# Shaping a nanobody against a DUF2461 protein

Our target is a DUF2461 domain-containing protein from Bacteroidales: MKSYSNISEILAFLSQLQANNNRPWFMQHKAQYDALRQAWEHDMERLIELMAQVDDQVCGLNVKNCVYRIYRDVRFSNDKSPYKNYFSGVLGKGGRHTKLSCYYVHFQPGNIILGGGIWCPDRPVLDKLRSLIDAEPDEFLKAVQPALDAGYQWDSDSLKRVPKGFDAAHPMARFLKMKEYLLLKRCPASYLDVDDWVARVAASLPVLKPMHDFLNYVFDDD

Our starting nanobody, numbered sequentially along its chain, is: QVQLVESGGGLVRPGGSLRLSCAASGSISRFSAMGWYRQAPGKQRELVARIYALGVKRYADSVKGRFTISRDNAKNAVYLQMNSLKPEDTAVYYCNARNSYDRSKDYWGQGTQVTVSS

In silico complex, binder last:
């Protein structure tokens, strides 16, 4: 089976957009963008369907609620360029605004990322995550190991010191210092330059599910 | 050193309810987790429910929505409210307490029998 979108064509367009990041250029190339974006979103729908077979949190997602727009939010940036140079999306319960540990894909020239976890949790959630890791260290390590074995790596903002309430010599100190729990796999562009990149991504992401299942206990209601 | 005493087991008809209690000989606030496991004859002991600091709770899929775990620090007790009981819930139920400083030293109660039969 073949993917509808061609990742090499998307990355080439995004490279040009990065070099010409202004509204006149974008509007001149709008037809090319629309065609690439539509094909990519069609493939993201298929990715949702494949992932729903292995993770219930992905069931019933609408692709338009999972993917991010091309427009940058420049309100707090010195870089006022109006467009992102990447396509990206989140596969998680309720779409891209989910608070759960979930899946992420990011297609950018020179920066292909597959991964997931809990991104920038608020303090009450972070405190619960730390207490769960403190109480269940062996289960946490077992839950993340499949992703680590598959080449995902921790890419989490961290404190310099163990948070207040934990011993500095705590066996899990590395993970208690984390302010978020993100496992990412950085891939060469060639990784997705295949006939069916959707199938390749869908074969990779499920190794993150044990981590999601563990971390998402903090969101379980009675 | 720490003793856990279960109570509340018994015989109940399908669809019935039971409330298990686990009383600890010391302050339960020092444990990082407390909960309930069960073991049916010929089966491995399995997690039923666990409660952590800050109120995080876990349930086995087979009991989610039917069972509720809670703790009362003032009474040094952990409870398991079991509703809509089924014959497959028949097992010996064990209270467990986990010490965050010495994970080889989980504490276990002696168990209480729950039998669900028509």
């Amino acid at each position: 089976m073949k993917s509808y979108s061609n990742i090499s064509e998307i990355l080439a367009f995004l490279s040009q957009l990065q070099a010409n990041n202004n509204r006149p250029w974008f509007m001149q190339h709008k037809a090319q963008y629309d065609a690439l974006r539509q094909a990519w979103e069609h493939d993201m729908e298929r990715l949702i369907e494949l992932m729903a077979q292995v993770d219930d949190q992905v069931c019933g997602l609408n692709v338009k609620n999972c993917v991010y727009r091309i427009y940058r939010d420049v309100r707090f940036s010195n870089d006022k360029s109006p467009y992102k140079n990447y396509f990206s999306g989140v596969l998680g319960k309720g779409g891209r605004h989910t608070k759960l540990s979930c899946y992420y894909v990011h297609f950018q020239p020179g920066n292909i990322i597959l991964g997931g976890g809990i991104w920038c949790p608020d303090r009450p959630v972070l405190d619960k995550l730390r207490s769960l890791i403190d109480a269940e260290p062996d289960e946490f390590l077992k839950a993340v190991q499949p992703a680590l074995d598959a080449g995902y790596q921790w890419d989490s903002d961290s404190l310099k010191r163990v948070p207040k309430g934990f011993d500095a010599a705590h066996p899990m100190a590395r993970f208690l210092k984390m302010k978020e729990y993100l496992l990412l796999k950085r891939c060469p562009a060639s990784y997705l330059d295949v006939d069916d990149w959707v199938a390749r991504v869908a074969a990779s992401l499920p190794v993150l599910k044990p981590m999601h299942d563990f971390l998402n206990y903090v969101f379980d209601d009675d | 050193q720490v003793q856990l005493v279960e109570s509340g087991g018994g015989l109940v008809r399908p669809g019935g309810s039971l409330r298990l209690s686990c009383a600890a000989s010391g302050s339960i606030s020092r444990f990082s987790a407390m909960g309930w496991y069960r073991q049916a004859p010929g089966k491995q002991r399995e997690l039923v429910a666990r409660i952590y600091a800050l109120g995080v709770k876990r349930y086995a899929d087979s009991v989610k929505g039917r069972f509720t775990i809670s703790r009362d620090n003032a009474k040094n007790a952990v409870y398991l409210q079991m509703n809509s009981l089924k014959p497959e819930d028949t097992a010996v139920y064990y209270c467990n307490a986990r010490n965050s400083y010495d994970r080889s030293k989980d504490y276990w109660g002696q168990g209480t029998q729950v039998t669900v039969s028509s």

Every structure and every verdict on binding here comes from computation, with no experimental measurement behind it.

## CDR2, CDR3 and the surface around target Glu136

We begin with Tyr52→His + Arg98→Ile. The binder's Tyr52 rests against target Leu132, Ala135 and Glu136 and hydrogen-bonds to that glutamate, while Arg98 forms a salt bridge with it. Predicted affinity is lower, and the variant has no reliable placement. Removing two partners of one carboxylate is a plausible cause. The starting design remains our reference, the best so far.

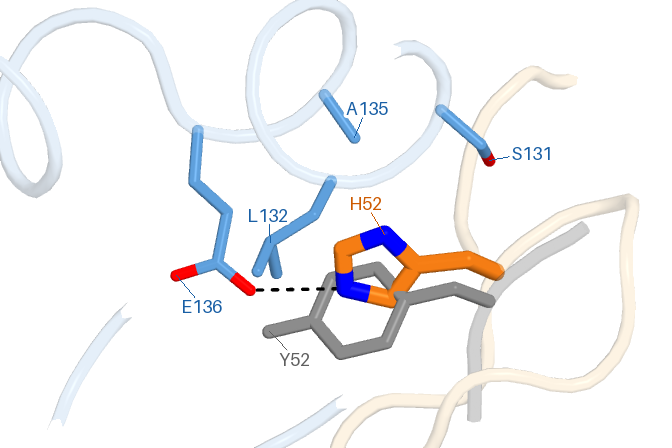
Tyr52→His, with the old side chain gray, the new one orange, and target Ser131, Leu132, Ala135 and Glu136 blue. Throughout, dashed lines are the polar contacts of just the one model drawn; only those that persist from model to model count as bonds in the text.

Next comes Leu54→Ala + Tyr101→Ser + Asp102→Ser. Leu54 lies against target Asp127, Lys128 and Ser131; the two CDR3 residues have no consistent partner. The combination is predicted to be advantageous and becomes the reference. Ala54 keeps the Lys128 contact, both serines graze target Pro171, and Ser101 also brushes His170. Smaller side chains may fit this largely polar surface more easily, though we cannot divide the credit.

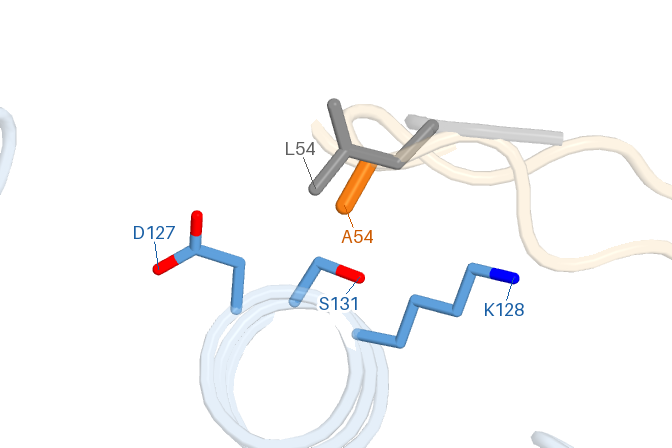
Leu54→Ala beside target Asp127, Lys128 and Ser131.

Now take Tyr52→Leu + Arg58→Ile. Tyr52 still bonds to target Glu136, while Arg58 pairs with Glu136 and Glu139 and meets Tyr217 through packing and a hydrogen bond. Predicted affinity is much lower. No convincing complex emerges, perhaps because aliphatic side chains cannot replace any of those polar bonds.

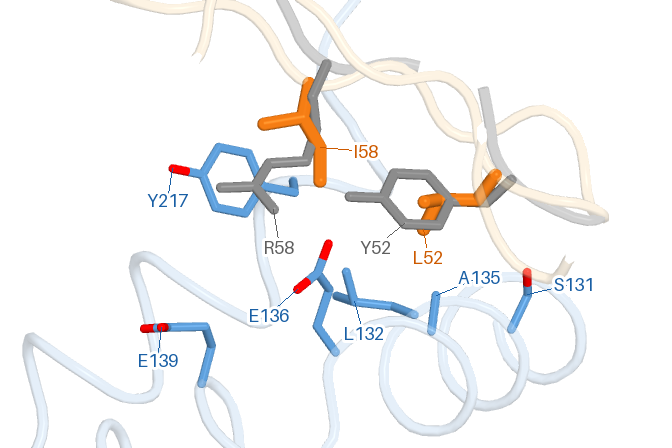
Tyr52→Leu + Arg58→Ile near target Leu132, Glu136, Glu139 and Tyr217.

What about Arg58→Phe + Ser101→Leu? This replaces the arginine bridging two target glutamates and the serine skimming His170 and Pro171. The pair is predicted to be severely damaging, and the binder's position becomes uncertain. Lost charge pairing is a likely contributor, although leucine's bulk could matter too.

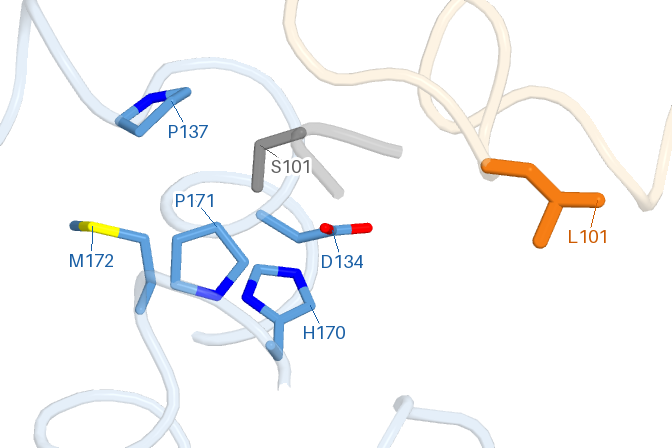
Ser101→Leu, superimposed on the reference pose, near target Asp134, His170 and Pro171.

In Tyr52→Arg + Ser100→Gly, we exchange the ring over target Leu132 and Ala135, along with a serine that touches and hydrogen-bonds to target Asp134. Predicted affinity is far lower, with no dependable binding geometry. Arginine might seem suited to nearby Glu136, but it may be a poor substitute for the ring, and glycine may loosen CDR3.

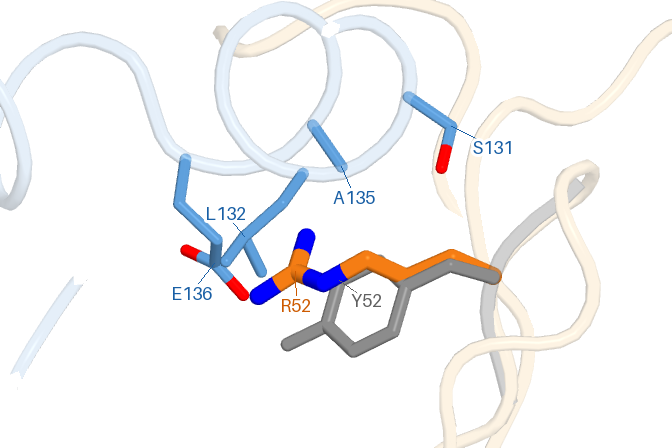
Tyr52→Arg, overlaid on the reference pose, with target Leu132, Ala135 and Glu136.

## The helical face around target Lys128, Ala135 and Val218

Consider Ser32→Ala + Val56→Thr. Ser32, in CDR1, sits against target Ala135, and Val56, in CDR2, against Lys128 and Val218. These changes are predicted to be strongly advantageous, so we carry both forward. Ala32 retains its contact, while Thr56 only brushes target Lys128, Tyr217 and Val218. Alanine may better match its nonpolar neighbour, and threonine may suit a partly exposed spot; the contacts alone do not explain so large a gain.

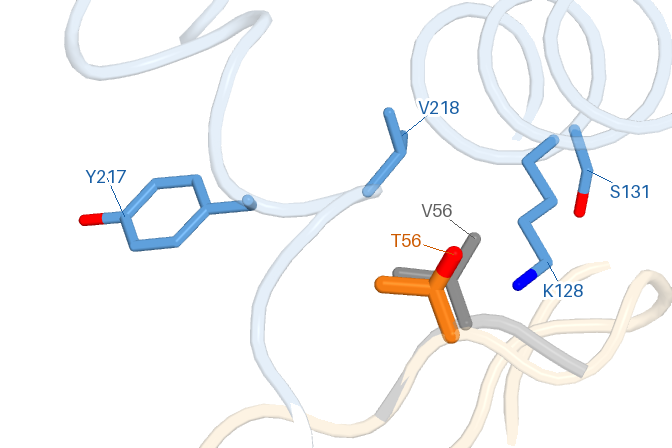
Val56→Thr among target Lys128, Ser131, Tyr217 and Val218.

From there we try Thr56→Tyr + Arg103→Lys. Thr56 has just those light contacts, and Arg103 has no lasting partner in this reference. Predicted affinity comes out much lower. Tyr56 presses against target Lys128, Leu132 and Val218 and hydrogen-bonds to the Leu132 backbone. Elsewhere, however, binder Ala53 loses its backbone bond to target Ser131, and binder Arg98 its packing against Ala135. The larger ring may gain its contacts by displacing others.

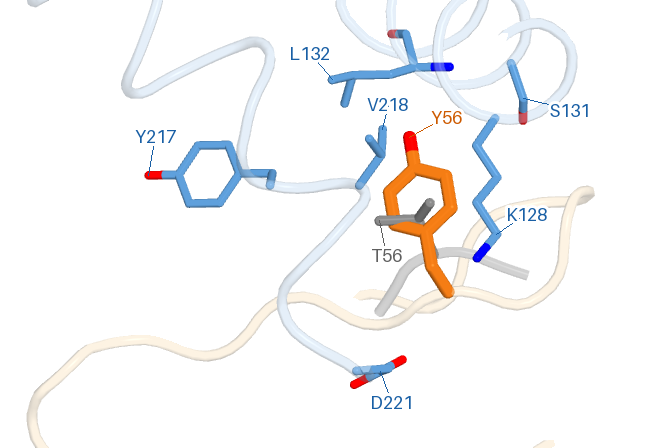
Thr56→Tyr with target Lys128, Leu132 and Val218.

The next trial is Tyr52→Phe + Arg103→Glu. It removes the hydroxyl that bonds to target Glu136 and reverses a charge with no regular target contact. We find it predicted to be very damaging. Phe52 preserves the ring's packing but lacks the hydrogen bond. Binder Arg98 also loses its Glu136 salt bridge and Ala135 packing, and Arg58 its hydrogen bond to target Tyr217. The hydroxyl may organize this network, though added negative charge near an acidic surface could also hurt.

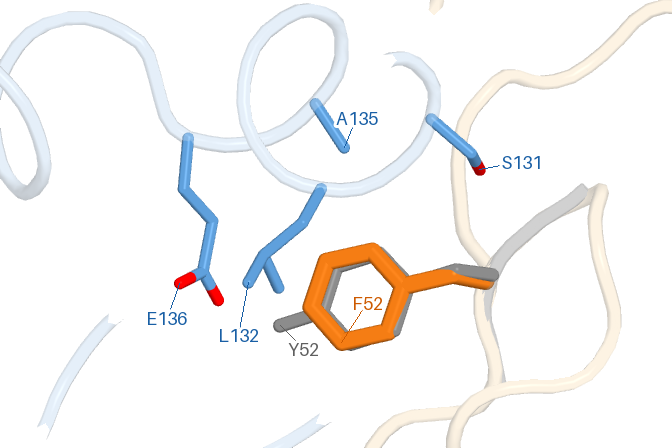
Tyr52→Phe facing target Leu132, Ala135 and Glu136.

Now for Arg50→Ile + Tyr52→Trp. Both original residues engage target Glu136, through a salt bridge and a hydrogen bond respectively. The pair is predicted to be tolerated, with affinity about unchanged, and the reference stays. But the binder sits differently: Ile50 has no stable contact, and Trp52 lies against target Gln18 and Asn85. We therefore cannot conclude that tryptophan fits the original site.

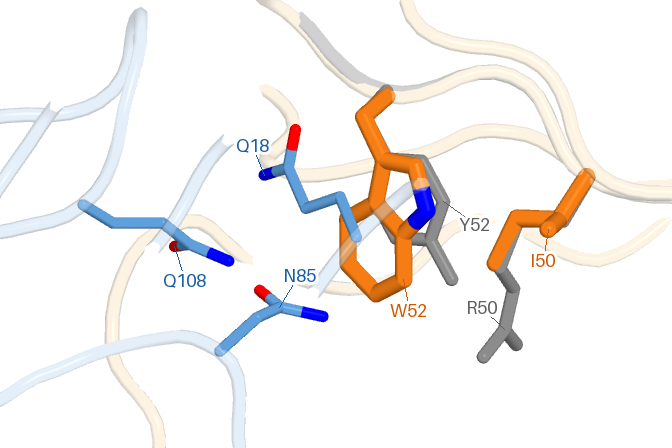
Arg50→Ile + Tyr52→Trp, with the old binder superimposed on the new pose, near target Gln18, Asn85 and Gln108.

## Target Ser131 and its neighbours

We turn to Ala53→Val + Arg98→Lys. Ala53's backbone bonds to target Ser131. Arg98 lies against target Ala135, bonds to its backbone and pairs with Glu136. Here predicted affinity is lower. Val53 merely grazes Ser131, and Lys98 keeps only the packing. Lysine preserves the charge, but probably cannot reproduce the multiple bonds of arginine's broad guanidinium group.

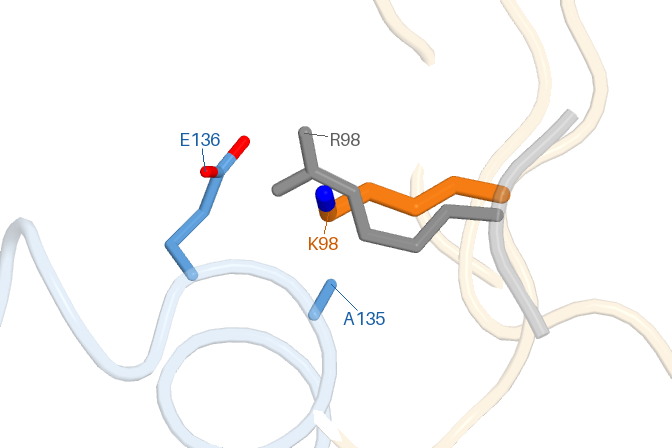
Arg98→Lys beside target Ala135 and Glu136.

Then comes Tyr52→Leu + Tyr59→Asp + Ser100→Gly. The tyrosines hydrogen-bond to target Glu136 and Asp222 respectively, and Ser100 lightly touches Asp134 and His170. Together the changes are predicted to be highly damaging. Without a trustworthy pose we can only infer why: both tyrosine hydroxyls disappear, and Asp59 may repel target Asp222.

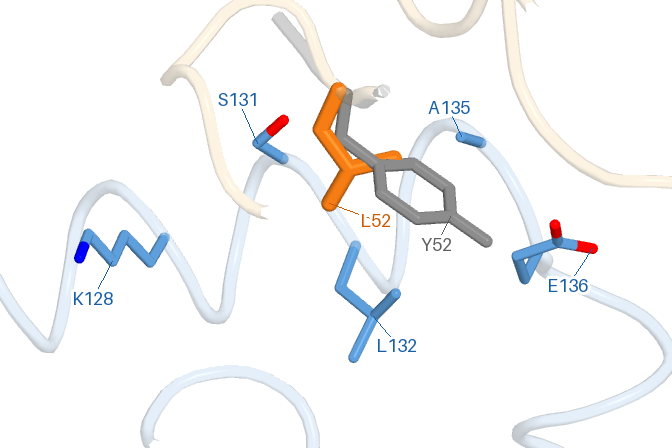
Tyr52→Leu, placed on the reference pose, near target Leu132, Ala135 and Glu136.

How about Arg30→Thr + Ala53→Tyr? Arg30, in CDR1, has no persistent target contact, while Ala53 makes its backbone bond to target Ser131. Predicted affinity is higher, and this becomes the reference. Thr30 remains unengaged, Tyr53 only skims Ser131, and binder Arg98 loses its packing against Ala135. These local contacts do not explain the gain.

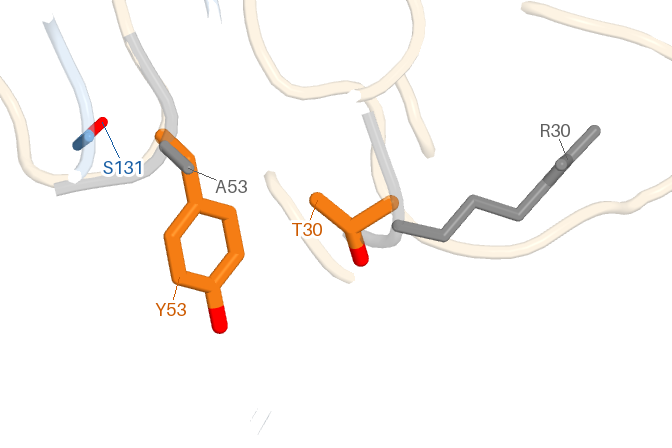
Arg30→Thr + Ala53→Tyr, shown with target Ser131.

## Target Asp134, His170 and the nearby glutamates

Our next pair is Arg58→Gly + Ser101→Asn. Arg58 holds target Glu136, Glu139 and Tyr217. In this reference, Ser101 hydrogen-bonds to target Asp134 through both residues' backbones and side chains, bonds to His170, and rests on Pro137. Predicted affinity is far lower, and no clear pose survives. Glycine removes the charged side chain, while asparagine may be too long for the serine's niche.

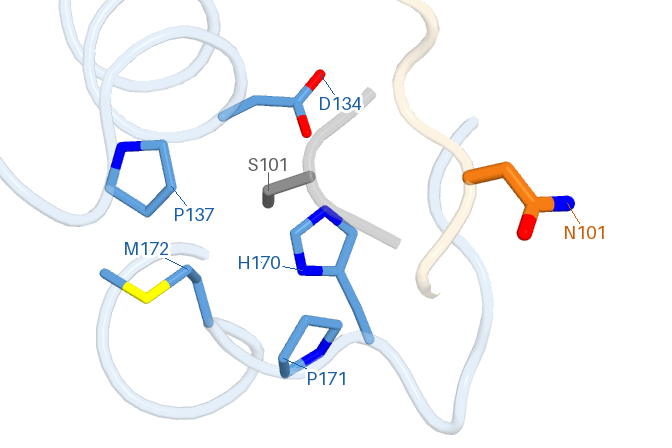
Ser101→Asn, mapped onto the reference pose, near target Asp134, Pro137 and His170.

With Tyr52→Gln + Ser101→Thr, we alter the ring beside target Glu136 and that same serine at Asp134. Both replacements can form hydrogen bonds. The result is predicted to be strongly damaging, and the binder cannot be placed reliably. Shape probably matters here, since glutamine lacks an aromatic face and threonine adds a methyl group.

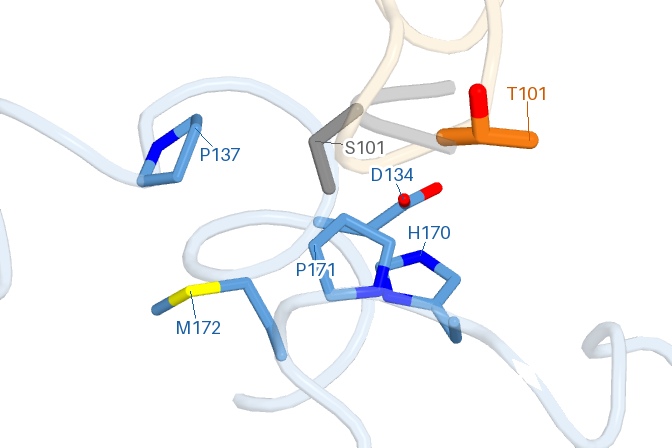
Ser101→Thr, overlaid on the reference pose, beside target Asp134, Pro137 and His170.

Tyr52→Phe + Ser101→Gly removes two hydroxyls, one serving target Glu136, the other Asp134 and His170. Predicted affinity is much lower. Phe52 still packs as tyrosine does, but Gly101 keeps only a backbone bond to Asp134. Binder Ala32 gains contact with that aspartate, while Lys57 lets go of target Asp222 and Arg58 loses its Glu139 salt bridge. Both Phe52 variants thus shed salt bridges elsewhere, suggesting that tyrosine's hydroxyl helps seat the binder.

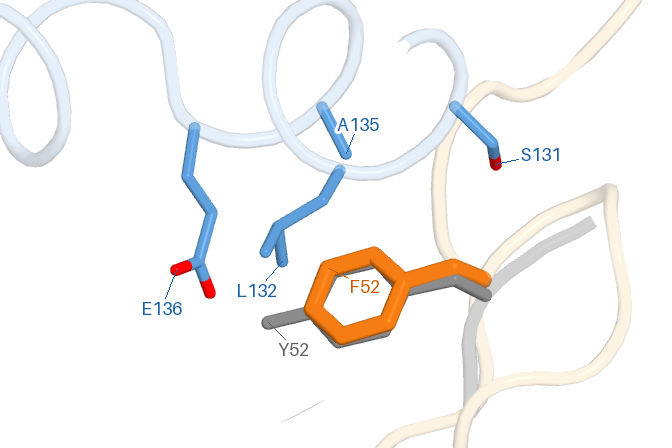
Tyr52→Phe against target Ser131, Leu132, Ala135 and Glu136.

Now consider Tyr53→Trp + Arg58→Phe. Tyr53 grazes target Ser131, and Arg58 engages both glutamates and Tyr217. This trial is predicted to be severely damaging. Trp53 makes a backbone bond to Ser131, while Phe58 retains only the packing against Tyr217. As in the other Arg58 replacements, lost charge pairing is the likely cost.

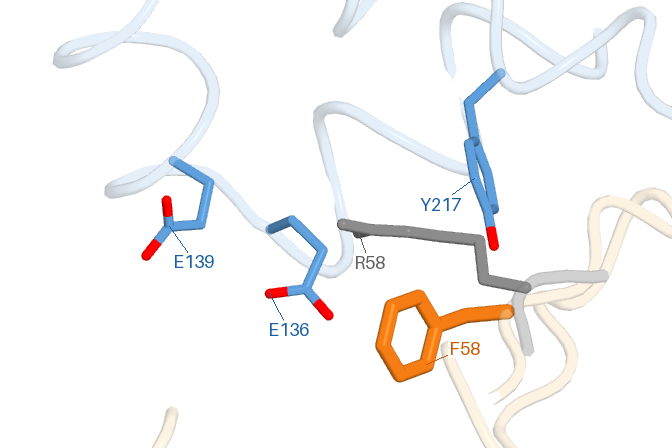
Arg58→Phe near target Glu136, Glu139 and Tyr217.

## The whole interface

The best design carries Arg30→Thr + Ser32→Ala + Ala53→Tyr + Leu54→Ala + Val56→Thr + Tyr101→Ser + Asp102→Ser. Its interface is modelled with confidence, and its predicted affinity is much higher than the starting nanobody's.

Its sequence is: QVQLVESGGGLVRPGGSLRLSCAASGSISTFAAMGWYRQAPGKQRELVARIYYAGTKRYADSVKGRFTISRDNAKNAVYLQMNSLKPEDTAVYYCNARNSSSRSKDYWGQGTQVTVSS

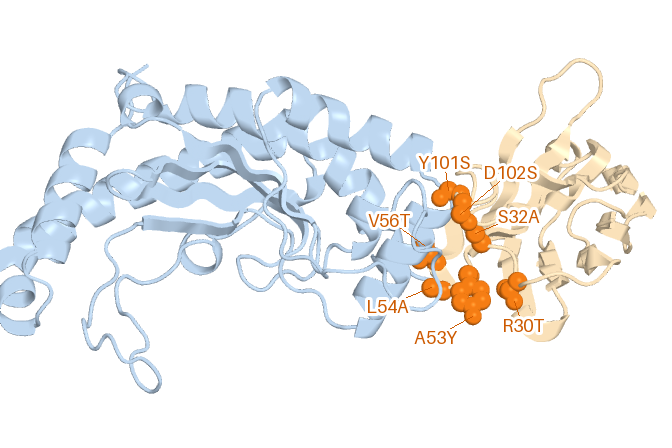
The final complex, with the target pale blue, the binder pale orange, and side chains that differ from the start as orange spheres.

So what does this target want? No change is tested alone, so the lessons for single positions are inferences. The predictions favor a binder that surrounds target Glu136 with Tyr52, Arg50, Arg58 and Arg98. The tyrosine supplies a hydroxyl and a ring to cover target Leu132 and Ala135. Arg58 also reaches target Glu139 and Tyr217, and neighbouring Lys57 pairs with target Asp222.

Around that core, the predictions favor small binder side chains: alanine at 32 and 54, threonine at 56, and serines at 100 through 102, where CDR3 meets target Asp134 and His170. Position 53 has room for tyrosine. They argue against a bulky ring at 56, against replacing Ser101, and against giving up the polar bonds of Tyr52, Arg58 or Arg98, even when the substitute preserves the packing.